Designing an antibody Fv against a Hirschia baltica TonB C-terminal domain-containing protein

The target, a TonB C-terminal domain-containing protein from Hirschia baltica: MLRMTLTIIAFLMTTHYTSAIANPESNDLKPVTVHDPSAQPTTPPNVEPLIEVLMQTRKSASCIVTLSVDIQGIPFDLTAKCDFAEYEPAAIEAMQSARFAPKFIYKTPVIRVGVEYPIELKM

The starting Fv, numbered sequentially along its heavy (H:) and light (L:) chains: VH: QVQLVESGGNVVQPGRSLRLSCTASGFTISDYFMHWVRQAPDKGLEWVAIIWPVPDLKFYADSVKGRFTISRDNSKDTLYLQMNSLRAEDTAVYYCAKLSLHTPGGKGSAVWGQGTTVTVSS VL: DIQMTQSPSTLSASVGDRVTITCRASQSINKKLAWYQQKPGKAPKLLIYKASSLQSGVPSRFSGSGSGTEFTLTISGLQPDDFATYYCQQYQGRSTFGQGTKVEIK

Predicted structure:
Amino acid sequence: MLRMTLTIIAFLMTTHYTSAIANPESNDLKPVTVHDPSAQPTTPPNVEPLIEVLMQTRKSASCIVTLSVDIQGIPFDLTAKCDFAEYEPAAIEAMQSARFAPKFIYKTPVIRVGVEYPIELKM
Amino acid sequence: QVQLVESGGNVVQPGRSLRLSCTASGFTISDYFMHWVRQAPDKGLEWVAIIWPVPDLKFYADSVKGRFTISRDNSKDTLYLQMNSLRAEDTAVYYCAKLSLHTPGGKGSAVWGQGTTVTVSS
Amino acid sequence: DIQMTQSPSTLSASVGDRVTITCRASQSINKKLAWYQQKPGKAPKLLIYKASSLQSGVPSRFSGSGSGTEFTLTISGLQPDDFATYYCQQYQGRSTFGQGTKVEIK
Repeated sequence: MLRMTLTIIAFLMTTHYTSAIANPESNDLKPVTVHDPSAQPTTPPNVEPLIEVLMQTRKSASCIVTLSVDIQGIPFDLTAKCDFAEYEPAAIEAMQSARFAPKFIYKTPVIRVGVEYPIELKM
Repeated sequence: QVQLVESGGNVVQPGRSLRLSCTASGFTISDYFMHWVRQAPDKGLEWVAIIWPVPDLKFYADSVKGRFTISRDNSKDTLYLQMNSLRAEDTAVYYCAKLSLHTPGGKGSAVWGQGTTVTVSS
Repeated sequence: DIQMTQSPSTLSASVGDRVTITCRASQSINKKLAWYQQKPGKAPKLLIYKASSLQSGVPSRFSGSGSGTEFTLTISGLQPDDFATYYCQQYQGRSTFGQGTKVEIK
């Protein structure tokens, strides 16, 4: 039986999440929306759903997940495009677990749109 | 048809070692996330360890890290838990489990063994 | 790790009752929650996964709901076979279980 090699480009981190209560930022300014395709998460996605699809299908895939990030750093409006469509729900689910650092421009909180996250799964 | 059977539980003194085995039938163990979960007498379930199908990653509960090692022999469809430096608080029924719970677009699956009992008597 | 707080610890009920068990997570787990039934001397049995998806072969009187941090398991019309201990499990991060809820005959 041929050996399989898996390469995951999505950052897979040891996931011991600890809750830290940070002081809420006092900010009365309305958020602005910016296009930020290169924003990076500070908490990586949980890729286990993608691994389940990979083991079920035995097919490599490349995906791009497009998402927005709210002022708390939480993903929303996620869509995925994969060269093998069975991965698309798993890619969205994985990225829903990611977290981003909140962003400010001139002390104004920022909603980021058009964030792109590439994922590559190789058998 | 799908089954997990644990073995290797015993009564041992503190500081000793045991190796637990979990033999799979009806599926290929290397295709799945495999877990060890334990339950002390009259207590709840405690997760112990996981091994990923790919990449070959292993994670442990803090209570066992450095003392326990999860591994598998894919040619025998067998999962192992090597338990070193055993303590009284490691006394429990140990279950192996195949948990496929994310299942994007598919059905969930959970297969548990019947457990093997480890008693560490002081 | 994500803490799971399960309530109540013990529940007395009669056949035919509607029973509700609650789990709370210390941080959002989206819908990455499973419910298990366990009887003495037996391995846990999966009832619900993804917070609300009923496992194959589980009676429809079992239902799950919730998302984020608060989740419930409901048994509508309790049967004699349902007297057991119930656990929730989160699998968003390193897996953790609730402390369990024992459902006893009143």

All structures and binding changes described here are computed predictions, not laboratory measurements.

1. What happens when the starting design takes H:Phe59Ile and L:Asn30Lys? The variant ranks far worse, so the start remains the template. H:Phe59, in CDR-H2, makes no lasting contact with the target, while L:Asn30, in CDR-L1, only grazes the target's Gln96 and Ser97. The variant has no reliable modelled pose, and such sparse contacts do not explain the drop.

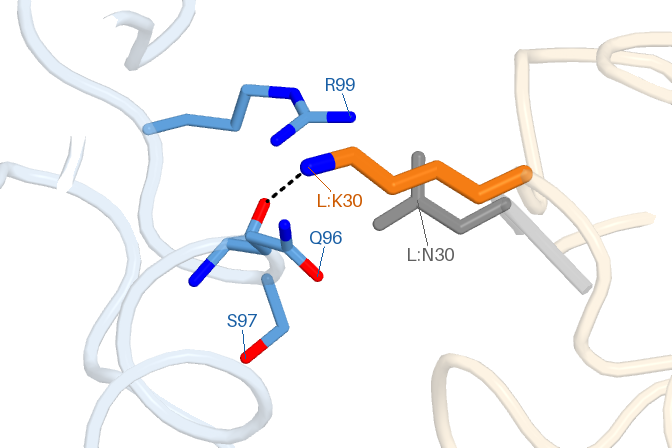
L:Asn30Lys near the target's Gln96, Ser97 and Arg99, with the old side chain gray, the new one orange and target residues blue. These views use one predicted model apiece and draw its polar contacts as dashes; the text counts only contacts that most of the models share.

2. How does the design respond to H:Leu57Gly with H:Phe59Tyr? It is a better predicted binder and becomes the template. Neither CDR-H2 position holds a steady contact before or after. Nearby, however, H:Trp52 gains a hydrogen bond to the target's Glu48, and H:Val54 shifts its packing from the target's Met55 to Ile51. The loop may settle differently, perhaps through glycine's flexibility, though neither swap can take the credit alone.

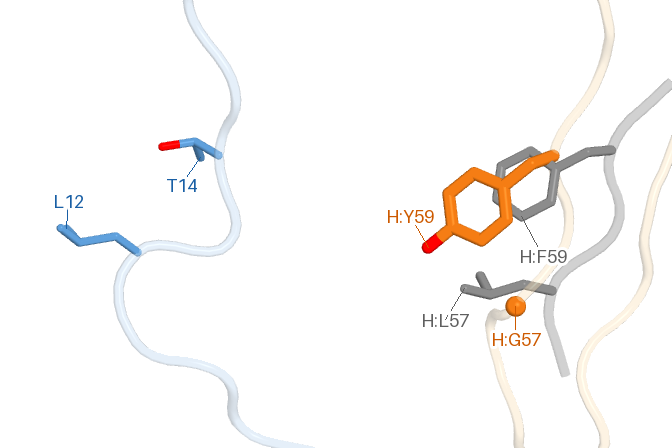
H:Leu57Gly and H:Phe59Tyr, shown with the target's Leu12 and Thr14.

3. What follows from H:Asp31Trp and L:Lys32Arg? Together they are predicted to diminish binding sharply. In CDR-H1, H:Asp31 forms a salt bridge with the target's Arg58, whereas tryptophan merely brushes that residue and Met55. In CDR-L1, arginine preserves the lysine's packing and salt bridge with the target's Glu93 and adds a hydrogen bond to its backbone. The backbone of L:Tyr91 also bonds to the target's Asn46. The broken charge pair therefore seems the likelier cost.

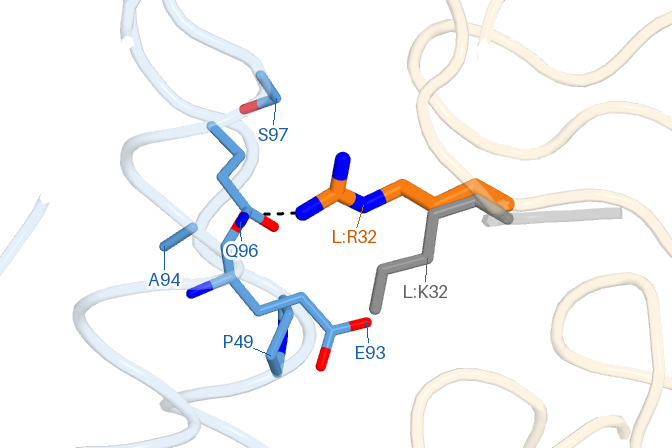
L:Lys32Arg beside the target's Glu93, with Pro49, Ala94, Gln96 and Ser97.

4. And if the swaps are H:Val54Thr and H:Leu101Gly? This pair ranks far below the template. H:Val54 rests against the target's Leu6 and Ile51, and H:Leu101, in CDR-H3, lies at the fringe of the target's Glu52. No dependable pose emerges. Threonine may be too polar for those hydrophobic partners, or glycine may loosen CDR-H3.

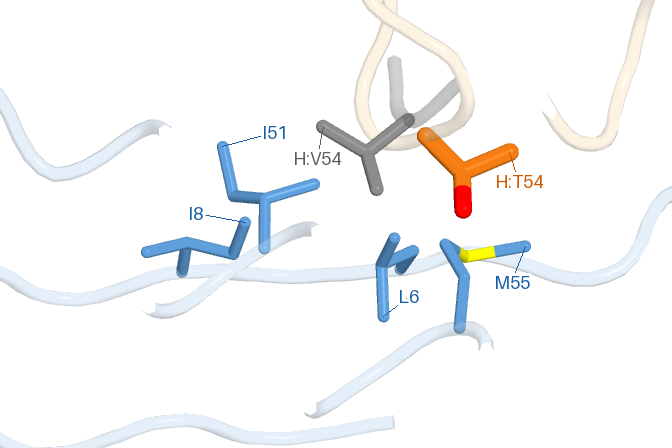
H:Val54Thr laid onto the template's pose, near the target's Leu6, Ile8, Ile51 and Met55.

5. Where do H:Asp31Asn and H:Pro55Asp leave the design? It is a poorer predicted binder. Asparagine still hydrogen-bonds to the target's Arg58 but lacks the charge for a salt bridge. In CDR-H2, the proline's faint contact with the target's Leu6 disappears, and H:Trp52 loses its hydrogen bond to the target's Glu48. Both the weaker pairing and a less constrained loop could contribute.

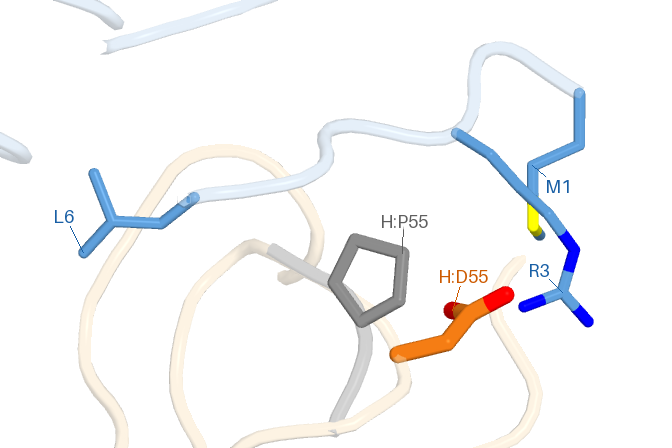
H:Pro55Asp with the target's Met1, Arg3 and Leu6.

6. What is the effect of H:Pro104Val with L:Tyr91His? The variant ranks worse. In CDR-H3, H:Pro104 nestles against the target's Pro49, Glu52, Val53 and Ala90, and valine does much the same, exchanging Glu52 for Pro89. In CDR-L3, a glancing contact with the target's Asn46 becomes a backbone hydrogen bond. These contacts offer no clear explanation, although proline's rigidity may help shape its loop.

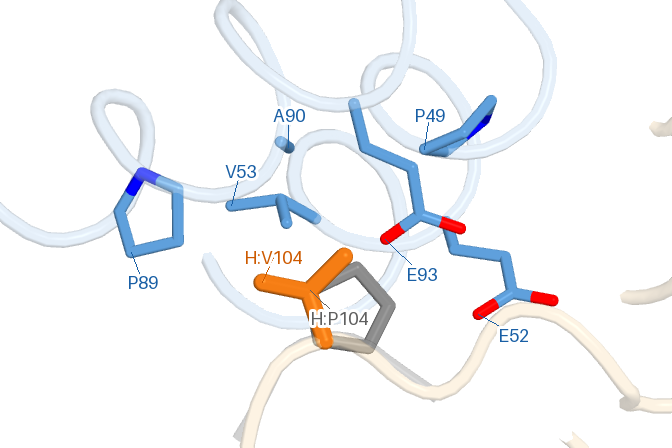
H:Pro104Val among the target's Pro49, Glu52, Val53, Pro89, Ala90 and Glu93.

7. How do H:Ile50Trp and L:Asn30Ser fare? They are predicted to diminish binding greatly. In the template, H:Ile50 of CDR-H2 hardly reaches the target's Glu48, and L:Asn30 leans on the target's Gln96. The variant cannot be placed with confidence. A bulky indole might crowd the residues around Glu48, and the shorter serine might fall away from Gln96, but both ideas are conjecture.

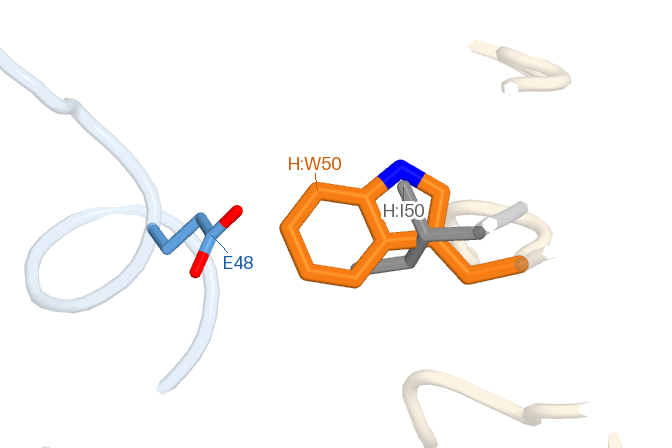
H:Ile50Trp next to the target's Glu48.

8. What comes of introducing H:Leu101Arg and L:Tyr91Glu? The result is a much poorer predicted binder. The original residues make only marginal contact, with the target's Glu52 and Asn46 respectively. Arginine might seem a natural partner for Glu52, yet no credible pose forms to show such a pairing. Possibly these residues support the CDR3 loops in a way that charged replacements cannot.

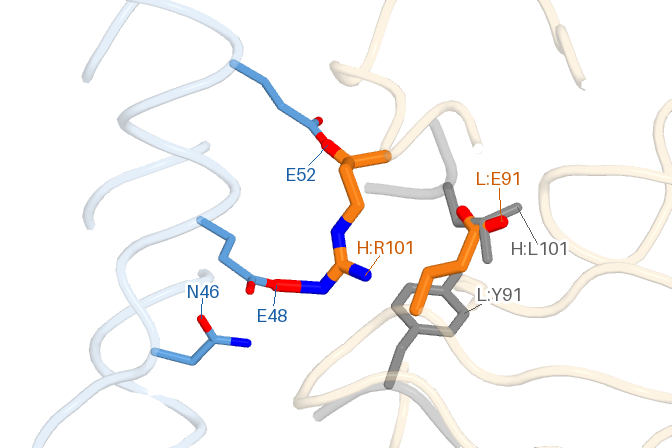
H:Leu101Arg and L:Tyr91Glu with the target's Asn46, Glu48 and Glu52.

9. What about H:His102Tyr together with L:Gln92Phe? This variant ranks far worse. In CDR-H3, tyrosine repeats the histidine's hydrogen bond to the target's Glu48 and its packing on Glu48, Pro49 and Glu52. In CDR-L3, phenylalanine keeps the backbone bond to the target's Asn46 and extends the packing from Ser97 to Gln96 and Arg99. The contacts leave the loss unexplained, a reminder that touching more of the target need not improve a prediction.

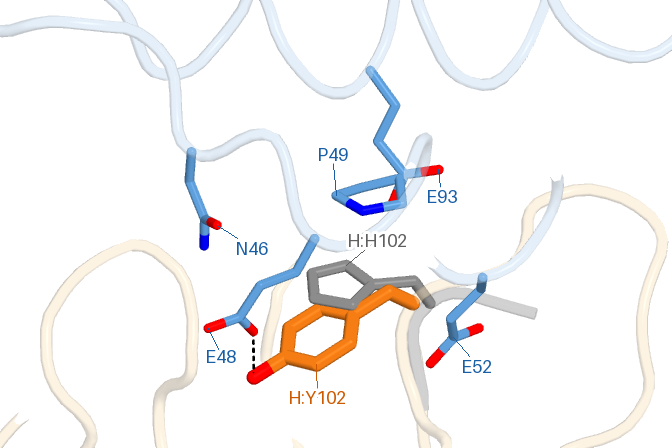
H:His102Tyr with the target's Asn46, Glu48, Pro49, Glu52 and Glu93.

10. What do H:Ser30Tyr and H:Phe33Asn do in CDR-H1? Predicted binding is greatly diminished. H:Ser30 only skims the target's Met55, but H:Phe33 lies across Glu48, Ile51 and Glu52 on a target helix. The variant's pose is too uncertain to read. A small polar amide probably cannot replace the ring's broad packing surface, although the added tyrosine may also interfere.

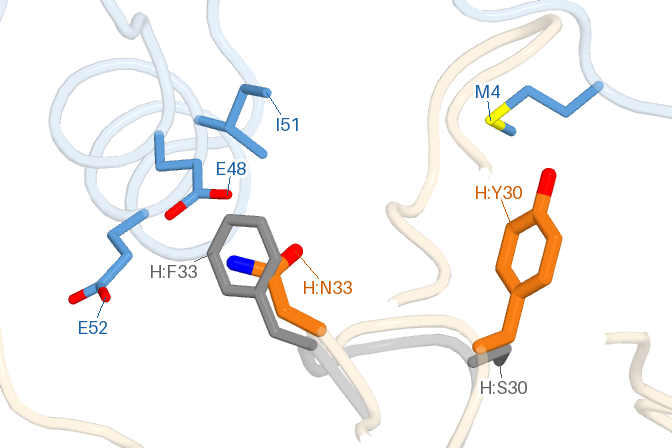
H:Phe33Asn and H:Ser30Tyr laid onto the template's pose, with the target's Met4, Glu48, Ile51 and Glu52.

11. How does the pairing of H:Asp31Glu and H:Phe33Trp turn out? It ranks far below the template. Glutamate retains the charge that pairs with the target's Arg58, and tryptophan offers an aromatic face for the target's Glu48, Ile51 and Glu52, yet no trustworthy pose results. Both side chains are larger than those they replace, which suggests that size matters as well as chemistry at one or both sites.

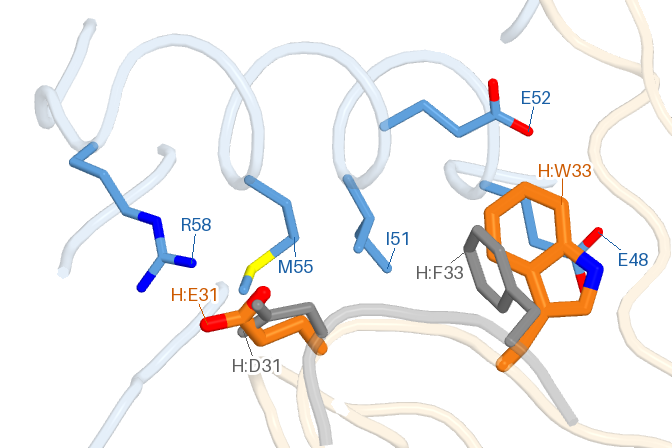
H:Phe33Trp and H:Asp31Glu laid onto the template's pose, with the target's Glu48, Ile51, Glu52, Met55 and Arg58.

12. What changes with H:Trp52Met and L:Lys32His? The Fv becomes a far poorer predicted binder. H:Trp52 packs against the target's Val47, Glu48 and Ile51 and hydrogen-bonds to Glu48, whereas methionine keeps only the Glu48 packing. At L:32, histidine still touches the target's Glu93, but the salt bridge gives way to a hydrogen bond. H:His102 also bonds to Glu93 and stops packing on the target's Glu52. Losing the ring, the charge or both could be responsible.

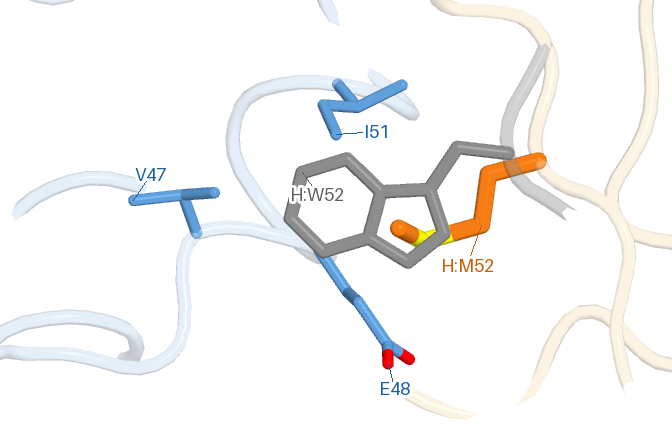
H:Trp52Met beside the target's Val47, Glu48 and Ile51.

13. And with H:Trp52Tyr and L:Ser28Pro? These swaps are predicted to boost binding, and both enter the template. Tyrosine gives up the target's Val47 but keeps the Glu48 hydrogen bond and the packing on Glu48 and Ile51. In CDR-L1, proline retains the backbone bond to the target's Arg99 and adds packing on Ile74, in a target strand. L:Gln27 now bonds to the target's Arg99, and L:Gln92 to the backbone of its Gln96. Proline may steady this light-chain edge, though its share cannot be separated from tyrosine's.

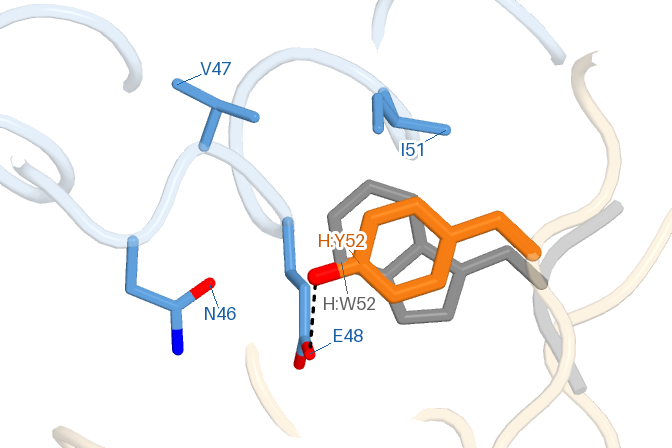
H:Trp52Tyr with the target's Asn46, Val47, Glu48 and Ile51.

14. How does this template take H:Asp31Arg and H:Tyr52Asn? The variant ranks far worse. Arginine hydrogen-bonds to the backbone of the target's Met55, but brings positive charge close to Arg58, where a salt bridge used to be. Asparagine touches the target's Ile51 and loses hold of Glu48. H:Val54 also leaves Ile51, and H:His102 loses its backbone bond to the target's Glu52. Charge repulsion and the missing ring are both plausible causes.

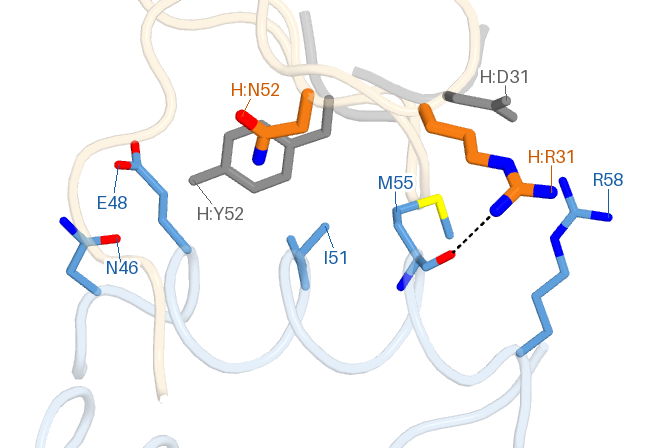
H:Tyr52Asn and H:Asp31Arg with the target's Asn46, Glu48, Ile51, Met55 and Arg58.

The best design is variant 13, which carries H:Trp52Tyr, H:Leu57Gly, H:Phe59Tyr and L:Ser28Pro, ranks better than the start and has a confidently predicted interface.

Its sequence: VH: QVQLVESGGNVVQPGRSLRLSCTASGFTISDYFMHWVRQAPDKGLEWVAIIYPVPDGKYYADSVKGRFTISRDNSKDTLYLQMNSLRAEDTAVYYCAKLSLHTPGGKGSAVWGQGTTVTVSS VL: DIQMTQSPSTLSASVGDRVTITCRASQPINKKLAWYQQKPGKAPKLLIYKASSLQSGVPSRFSGSGSGTEFTLTISGLQPDDFATYYCQQYQGRSTFGQGTKVEIK

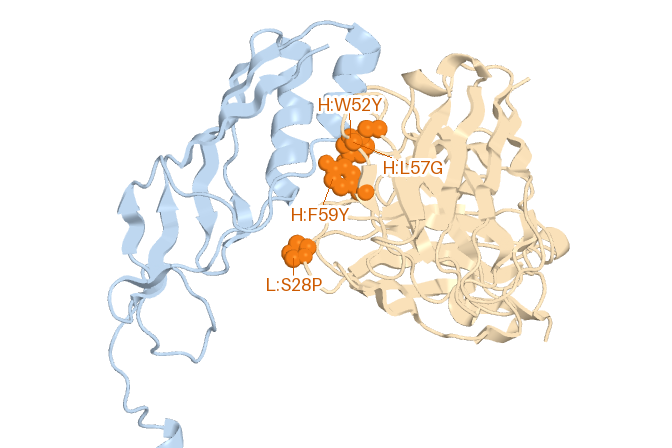
The final complex, with the target pale blue, the binder pale orange and the side chains that differ from the start as orange spheres.

What, then, does this target want? Along its helical stretch from Glu48 to Met55, the predictions favor close packing combined with hydrogen bonds to the glutamates. That means phenylalanine at H:33, a hydrogen-bonding aromatic such as tyrosine at H:52, and compact nonpolar residues in H:Pro53 and H:Val54. In CDR-H3, H:His102 bonds to the target's Glu48, the backbones of H:His102 and H:Thr103 engage Glu52, and H:Pro104 fits against Pro49, Val53 and Ala90.

Around that core, the predictions favor a short acid at H:31 for the target's Arg58 and a positive charge at L:32 for its Glu93. The polar L:Gln27, L:Asn30 and L:Gln92 bond with the target's Arg99, Gln96 and Asn46, while L:Pro28 packs on its Ile74. Glycine at H:57 with tyrosine at H:59 appears to help indirectly.

The predictions argue against removing or reversing the charge at H:31, dropping the ring at H:33 or H:52, and assuming that lightly engaged positions such as H:50, H:101 and L:91 can be changed freely. Because every swap comes with a partner, these preferences for individual positions remain inferences.